The target is an Archease domain-containing protein from Chloroflexota, possibly a single domain of it: MVRPPAFEELDHTADLALLIRGATLPELFVNAARAMFAQMTDQEPGQPAVKRRVRVTGIDVESLLVAWLNELLFLSETKREVYSGFQIHSLSARELRATVKGGPSAELDLLIKSATFHNLTVEAGPEGFQATVVLDV

The starting binder is a nanobody, numbered sequentially along its chain: EVQLVESGGGVVQPGGSLRLSCVASRIISNLYFAAWYRQTPGNQRDWLATILLDSRISYADSVKGRFTVSRDNAKNTVYLQMNSLRPEDTALYYCRDLVNDYWGQGTLVTVSS

Backbone model:
Amino acid sequence: MVRPPAFEELDHTADLALLIRGATLPELFVNAARAMFAQMTDQEPGQPAVKRRVRVTGIDVESLLVAWLNELLFLSETKREVYSGFQIHSLSARELRATVKGGPSAELDLLIKSATFHNLTVEAGPEGFQATVVLDV
Amino acid sequence: EVQLVESGGGVVQPGGSLRLSCVASRIISNLYFAAWYRQTPGNQRDWLATILLDSRISYADSVKGRFTVSRDNAKNTVYLQMNSLRPEDTALYYCRDLVNDYWGQGTLVTVSS
């Protein structure tokens, strides 16, 4: 009689996919950031309130979007903050400048390791833009 | 004071061609991301095309293969080349800045025999 193994590794995903929409490109980026932090916590940022200036670069819209989200994750982790306000000041083909607002984080509901390029395409159409962003959790 | 100015509209016979221009004023930052729309009286604006990069252009099915978008960053200008024009292409044509959400006043294209 052949004994089954004590464990089997099942195929599982630690990914979270978010469909993001925006009528303009800045709105798409703001909505992506808002959606990402909404997954991490349902609590408002703590006190004292903070503002952080953010600058990222990229070679196309998709790389800018990934750089944007990953910079926010880096700031959130290193400062122990969560952000709920986002203002894009400029957005070009290669650079984004923004101010984000937030505060100290409470315990997070979900830890996000990174935003990924997995099947990422910013699509344009009648309603503006959409993209599915896959987050590594 | 912020303006996008469309030009190049006019009257053309079916099968003809026109090139539209959209120029951003100095006060507007560069037109990095732009779209073209058209509108007939009594209808909503129809999306035609969006340019993200010189090689990254999306087209509505109704104009794909006949219309081409291009950009000249030195002139802060986006173009719409319209070929094989049909009577149903008669409309007021608008450009839109997709970063700042500005619209031009439009340029009229009439396709009539």

Nothing here rests on measurement, as every structure and every outcome is a computed prediction.

What would you expect leucine in place of the binder's Tyr32, together with methionine in place of Phe33, to do to binding? Weaken it greatly, the prediction says. In CDR1, Leu32 keeps the tyrosine's contact with the target's Ser92. Phe33 lay against the target's Leu25, Leu91, Ser92 and Ala93, whereas Met33 keeps only Leu25 and adds Phe129. In CDR2, Leu53 reaches the target's Val61, but Thr50 leaves Phe129, Arg56 loses its hydrogen bond to the backbone of Val122, and Asp54 nears the like-charged Glu62. Flexible chains may be poor substitutes for rings here, though neither mutation can be blamed alone. The starting design remains the template, the best design so far, on which each variant is built.

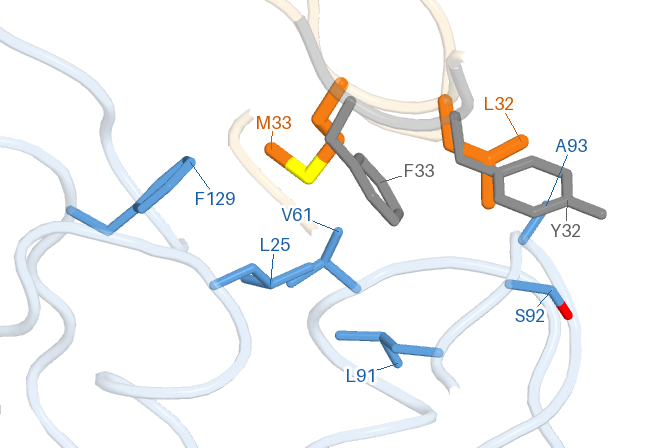
Leucine in place of Tyr32 and methionine in place of Phe33, with old side chains gray, new ones orange, and the target's Leu25, Val61, Leu91, Ser92, Ala93 and Phe129 blue. These views use one predicted model apiece and draw its polar contacts as dashes; a bond that most other predictions lack is treated as absent in the text.

Does lysine in place of Leu52, along with arginine in place of Leu98, reduce the binder's affinity? Yes, predicted affinity falls sharply. Leu52 in CDR2 and Leu98 in CDR3 both touched the target's Phe129, and the backbone of Leu98 hydrogen-bonded to that of the target's Leu25. The variant cannot be placed reliably on the target, so its contacts are unknown. Bringing charges onto an oily surface is a plausible cause, since charged groups are costly to strip of water.

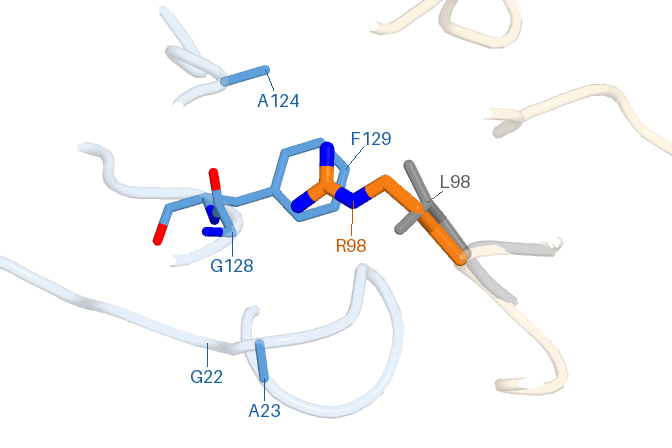
Arginine in place of Leu98, laid onto the earlier design's pose, with the target's Gly22, Ala23, Ala124, Gly128 and Phe129.

Would threonine in place of Arg96 tighten or loosen the grip on the target? Loosen it, and by a wide predicted margin. Arg96, at the base of CDR3, only grazed the target's Ala23 and Thr24, and Thr96 makes no lasting contact. The binder's Arg56 also loses its hydrogen bond to Val122. These small changes hardly explain so large a drop; perhaps the arginine helps hold its own loop in shape.

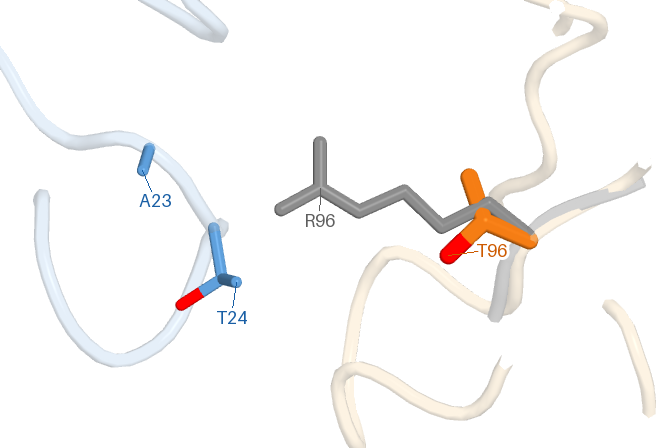
Threonine in place of Arg96, beside the target's Ala23 and Thr24.

Is binding gained or reduced with leucine in place of Phe33? Clearly reduced, as modelled. Leu33 holds on to the target's Leu25 and picks up Phe129, but gives up Leu91, Ser92 and Ala93. Again the binder's Asp54 approaches the target's Glu62, and Arg56 loses its backbone hydrogen bond. Because this mutation stands alone, it suggests that being hydrophobic is not enough at position 33, and that the breadth of a ring matters.

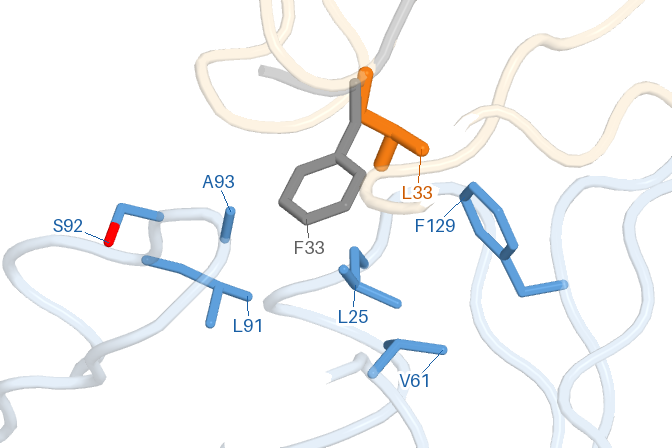
Leucine in place of Phe33, with the target's Leu25, Val61, Leu91, Ser92, Ala93 and Phe129.

For binding to the target, is phenylalanine in place of Leu52 an upgrade or a downgrade? A predicted upgrade. Where the leucine met only the target's Phe129, the ring also spreads over Val61, Val122, Glu123 and Ala124. The binder's Phe33 trades its contact with Ser92 for one with Phe129. In this setting, the larger side chain seems to cover more of a mostly nonpolar surface. Phe52 joins the template.

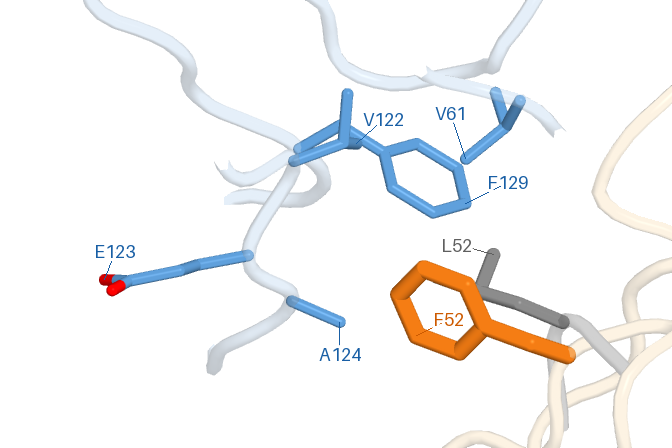
Phenylalanine in place of Leu52, with the target's Val61, Val122, Glu123, Ala124 and Phe129.

What do you think tyrosine in place of Phe33 does to the strength of binding, if anything? It is predicted to strengthen it. Tyr33 keeps the contacts that the phenylalanine makes in the current template with the target's Leu25, Val61 and Phe129, while Ala93 passes to the binder's Tyr32. Keeping the ring presumably preserves the fit, but no hydrogen bond from the new hydroxyl appears, and the contacts do not really explain the gain. Tyr33 is carried forward.

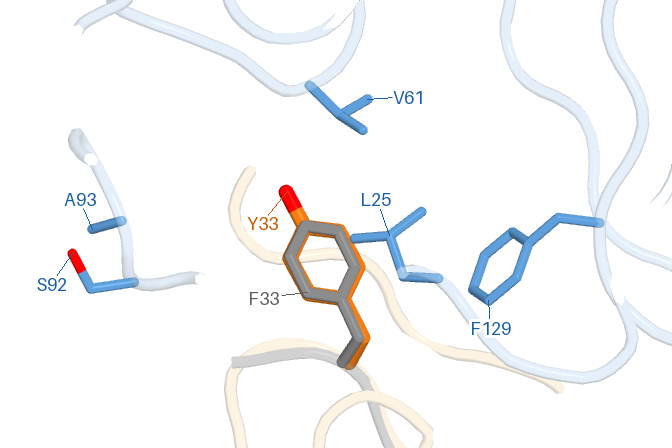
Tyrosine in place of Phe33, with the target's Leu25, Val61, Ser92, Ala93 and Phe129.

Does asparagine in place of Thr50 lower affinity for the target? Yes, steeply, according to the prediction. Thr50 in CDR2 rested against the target's Ala124 and Phe129, and with asparagine no dependable binding arrangement emerges. Threonine offers a methyl group to these nonpolar neighbors, whereas an amide needs hydrogen-bond partners that it probably cannot find there.

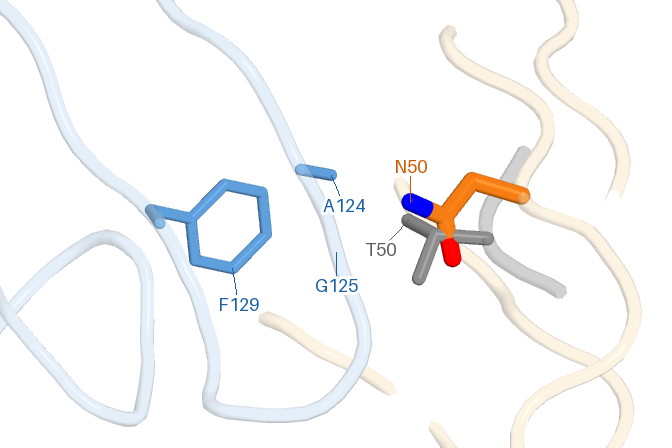
Asparagine in place of Thr50, with the target's Ala124, Gly125 and Phe129.

Would serine in place of Tyr33, combined with asparagine in place of Asp101, tighten or loosen the hold? The modelled hold is much looser. Ser33 only brushes the target's Leu25 and Phe129 and no longer reaches Val61. The binder shifts on the target, and its Ser58 leaves Ala124. In CDR3, Asn101 touches the target's Thr24 just as the aspartate did, which makes the missing ring the likelier cause, although the pair does not prove it.

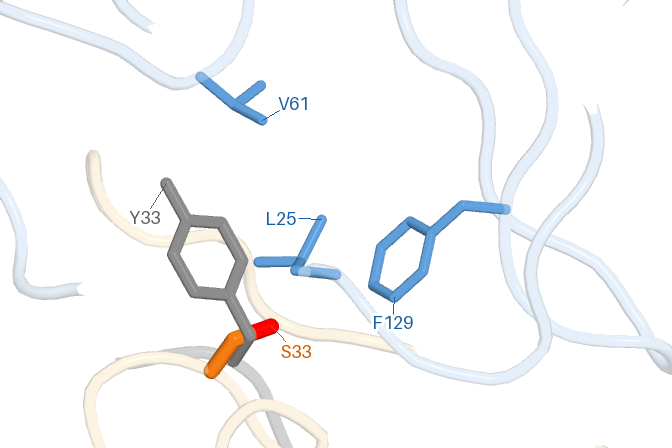
Serine in place of Tyr33, with the target's Leu25, Val61 and Phe129.

Is binding gained or reduced with asparagine in place of Tyr33 and lysine in place of Ser58? Heavily reduced, in the prediction. Tyr33 covered the target's Leu25, Val61 and Phe129, and Ser58 in CDR2 sat against Ala124. The variant's position is too uncertain for new contacts to be read. A small polar amide on the hydrophobic patch or a long charged chain beside Ala124 could each be responsible.

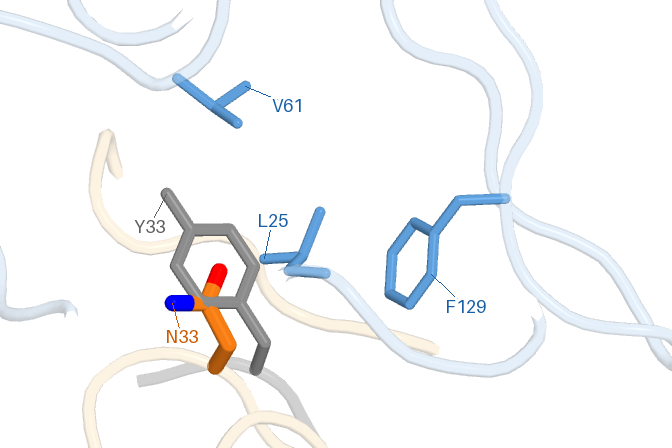
Asparagine in place of Tyr33, with the target's Leu25, Val61 and Phe129.

Is proline in place of Ser29 an upgrade or a downgrade for binding? Neither; it is computed to be a sideways move. This CDR1 position has no stable contact with the target before or after. The binder's Tyr33 slips off the target's Val61, but the loop appears to tolerate the stiffer residue. The template keeps its serine.

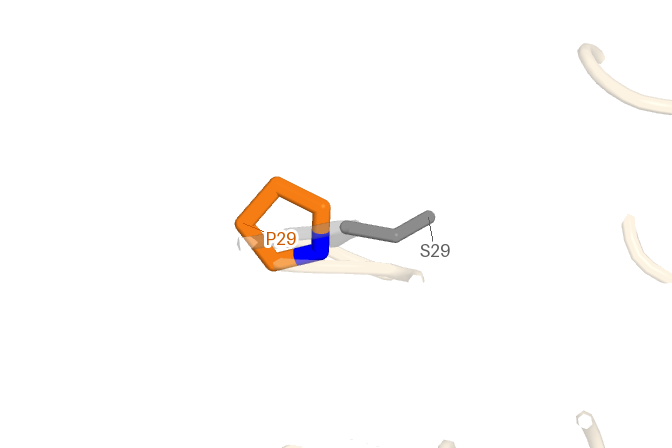
Proline in place of Ser29, with no target residue near enough to be drawn.

What would you expect from alanine in place of Tyr33 plus lysine in place of Arg56? Much weaker predicted binding. Lys56 reproduces the arginine's salt bridge with the target's Glu62 and its hydrogen bond to the Val122 backbone. Ala33, however, retains only Leu25, and the binder's Phe52 lets go of Val122, Glu123 and Ala124. The binder's Tyr32 picks up Leu25, Leu91 and a hydrogen bond to the Val61 backbone, apparently without making up the difference. Suspicion falls mainly on the lost ring, though the lysine is never tried alone.

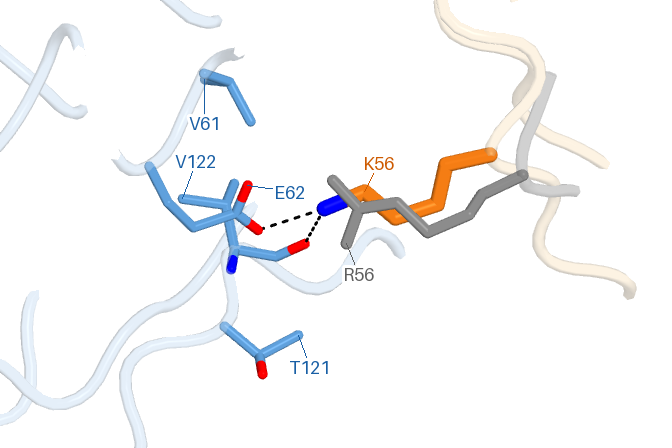
Lysine in place of Arg56, with the target's Val61, Glu62, Thr121 and Val122.

Does aspartate in place of Tyr32, with alanine in place of Leu53, reduce affinity? No, it raises the predicted affinity. Tyr32 leaned on the target's Ser92 and Ala93, while Asp32 makes a hydrogen bond to the backbone of Ala93. In CDR2, Ala53 still touches Ala93 with less bulk than leucine. A short polar side chain may suit the exposed backbone of this target loop, but the credit belongs to the pair. Both mutations enter the template.

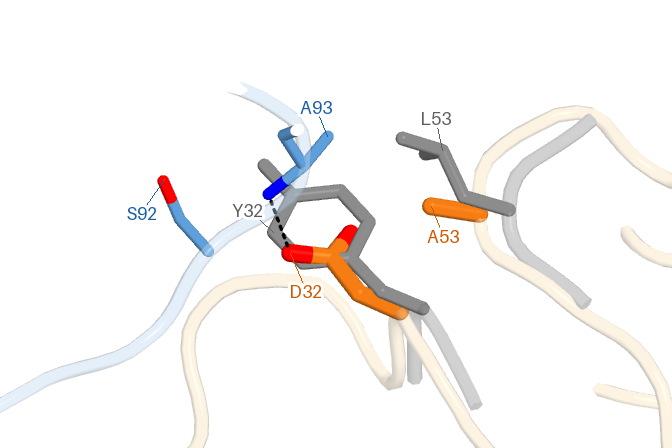
Aspartate in place of Tyr32 and alanine in place of Leu53, with the target's Ser92 and Ala93.

Would leucine in place of Phe52, together with asparagine in place of Asp101, tighten or loosen the grip? Neither, the prediction suggests. Leu52 only skims the target's Val61, Val122 and Phe129 and misses Glu123 and Ala124, while Asn101 stays on Thr24. The binder's Arg56 loses its bond to Val122, and Tyr33 leaves Phe129. In exchange, Tyr33 gains Leu91 and a hydrogen bond to the Ser92 backbone, and Asp32 settles against Ala93. These gains may offset the losses, so the advantage of a ring at 52 seems to depend on its surroundings. The template is unchanged.

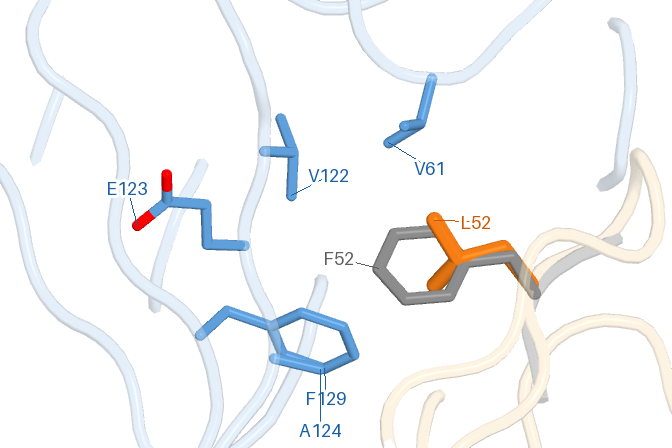
Leucine in place of Phe52, with the target's Val61, Val122, Glu123, Ala124 and Phe129.

Is binding gained or reduced with alanine in place of Ser58? Neither; predicted binding stays about level. Alanine touches the target's Ala124 as serine did, so the hydroxyl appears dispensable. The binder's Arg56 again loses its hydrogen bond to Val122, which suggests that this bond alone does not decide the outcome. Ser58 stays in the template.

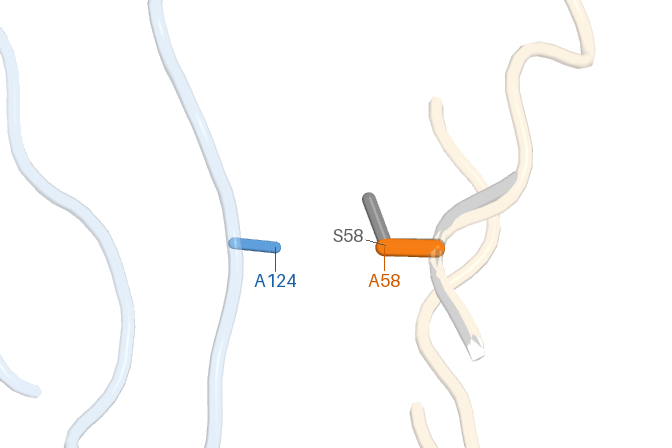
Alanine in place of Ser58, beside the target's Ala124.

For binding, is proline in place of Val99 an upgrade or a downgrade? A major predicted downgrade. Pro99 in CDR3 keeps the valine's contact with the target's Leu91, but elsewhere Tyr33 leaves Phe129, Phe52 leaves Glu123, and Ser58 leaves Ala124. The binder's Asp32 gains contacts with Ser92 and Ala93, and Tyr33 bonds to the Ser92 backbone. Proline restricts the main chain, so it may distort the loop next to the binder's Leu98 and change how the whole nanobody sits.

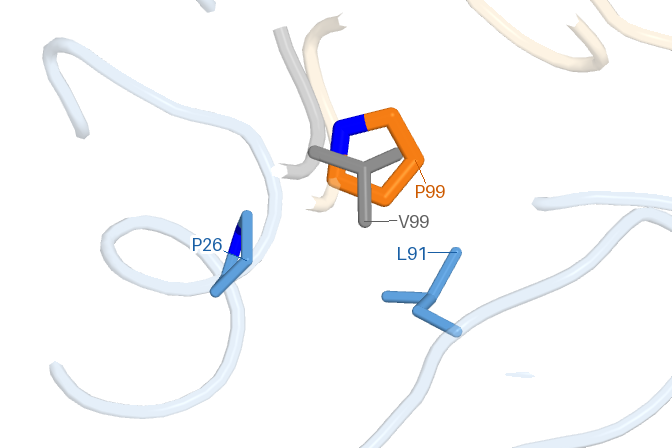
Proline in place of Val99, with the target's Pro26 and Leu91.

What would you expect glycine in place of Tyr33 to do to binding, if anything? Weaken it severely, as computed. With no side chain, Gly33 keeps none of the contacts with the target's Leu25, Val61 and Phe129. The binder's Asp32 gains Ser92, and Ser58 loses Ala124. This single mutation supports the reading that the hydrophobic patch needs a ring over it, though glycine's flexibility may add to the cost.

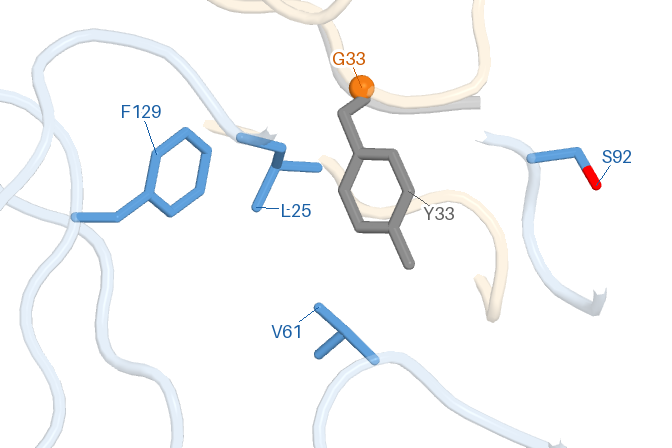
Glycine in place of Tyr33, with the target's Leu25, Val61, Ser92 and Phe129.

The best design overall carries aspartate in place of Tyr32, tyrosine in place of Phe33, phenylalanine in place of Leu52 and alanine in place of Leu53. It is predicted to bind far better than the starting nanobody, with a confidently modelled interface.

Its sequence is: EVQLVESGGGVVQPGGSLRLSCVASRIISNLDYAAWYRQTPGNQRDWLATIFADSRISYADSVKGRFTVSRDNAKNTVYLQMNSLRPEDTALYYCRDLVNDYWGQGTLVTVSS

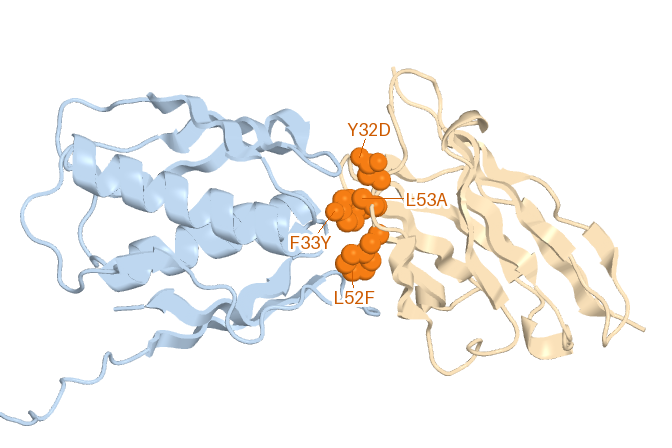
The whole final complex, with the target pale blue, the binder pale orange, and the side chains that differ from the start as orange spheres.

The predictions favor a binder that covers the target's Leu25, Val61 and Phe129 with an aromatic ring at position 33, preferably tyrosine. Around the target's Ala124 and Phe129, they favor threonine at 50 and a hydrophobic residue at 52, where phenylalanine helps in one setting and leucine suffices in another. A small residue, serine or alanine, suits position 58, and aspartate at 32 paired with alanine at 53 suits the target's Ala93.

The favored design also keeps framework Trp47 against the target's Ala124, Gly125 and Pro126, a positive charge at 56 facing Glu62, and Leu98 bonded to the Leu25 backbone, though none of these is tested in isolation. The predictions argue against a smaller or nonaromatic residue at 33, asparagine at 50, positive charges placed together at 52 and 98, threonine in place of Arg96, and proline in place of Val99.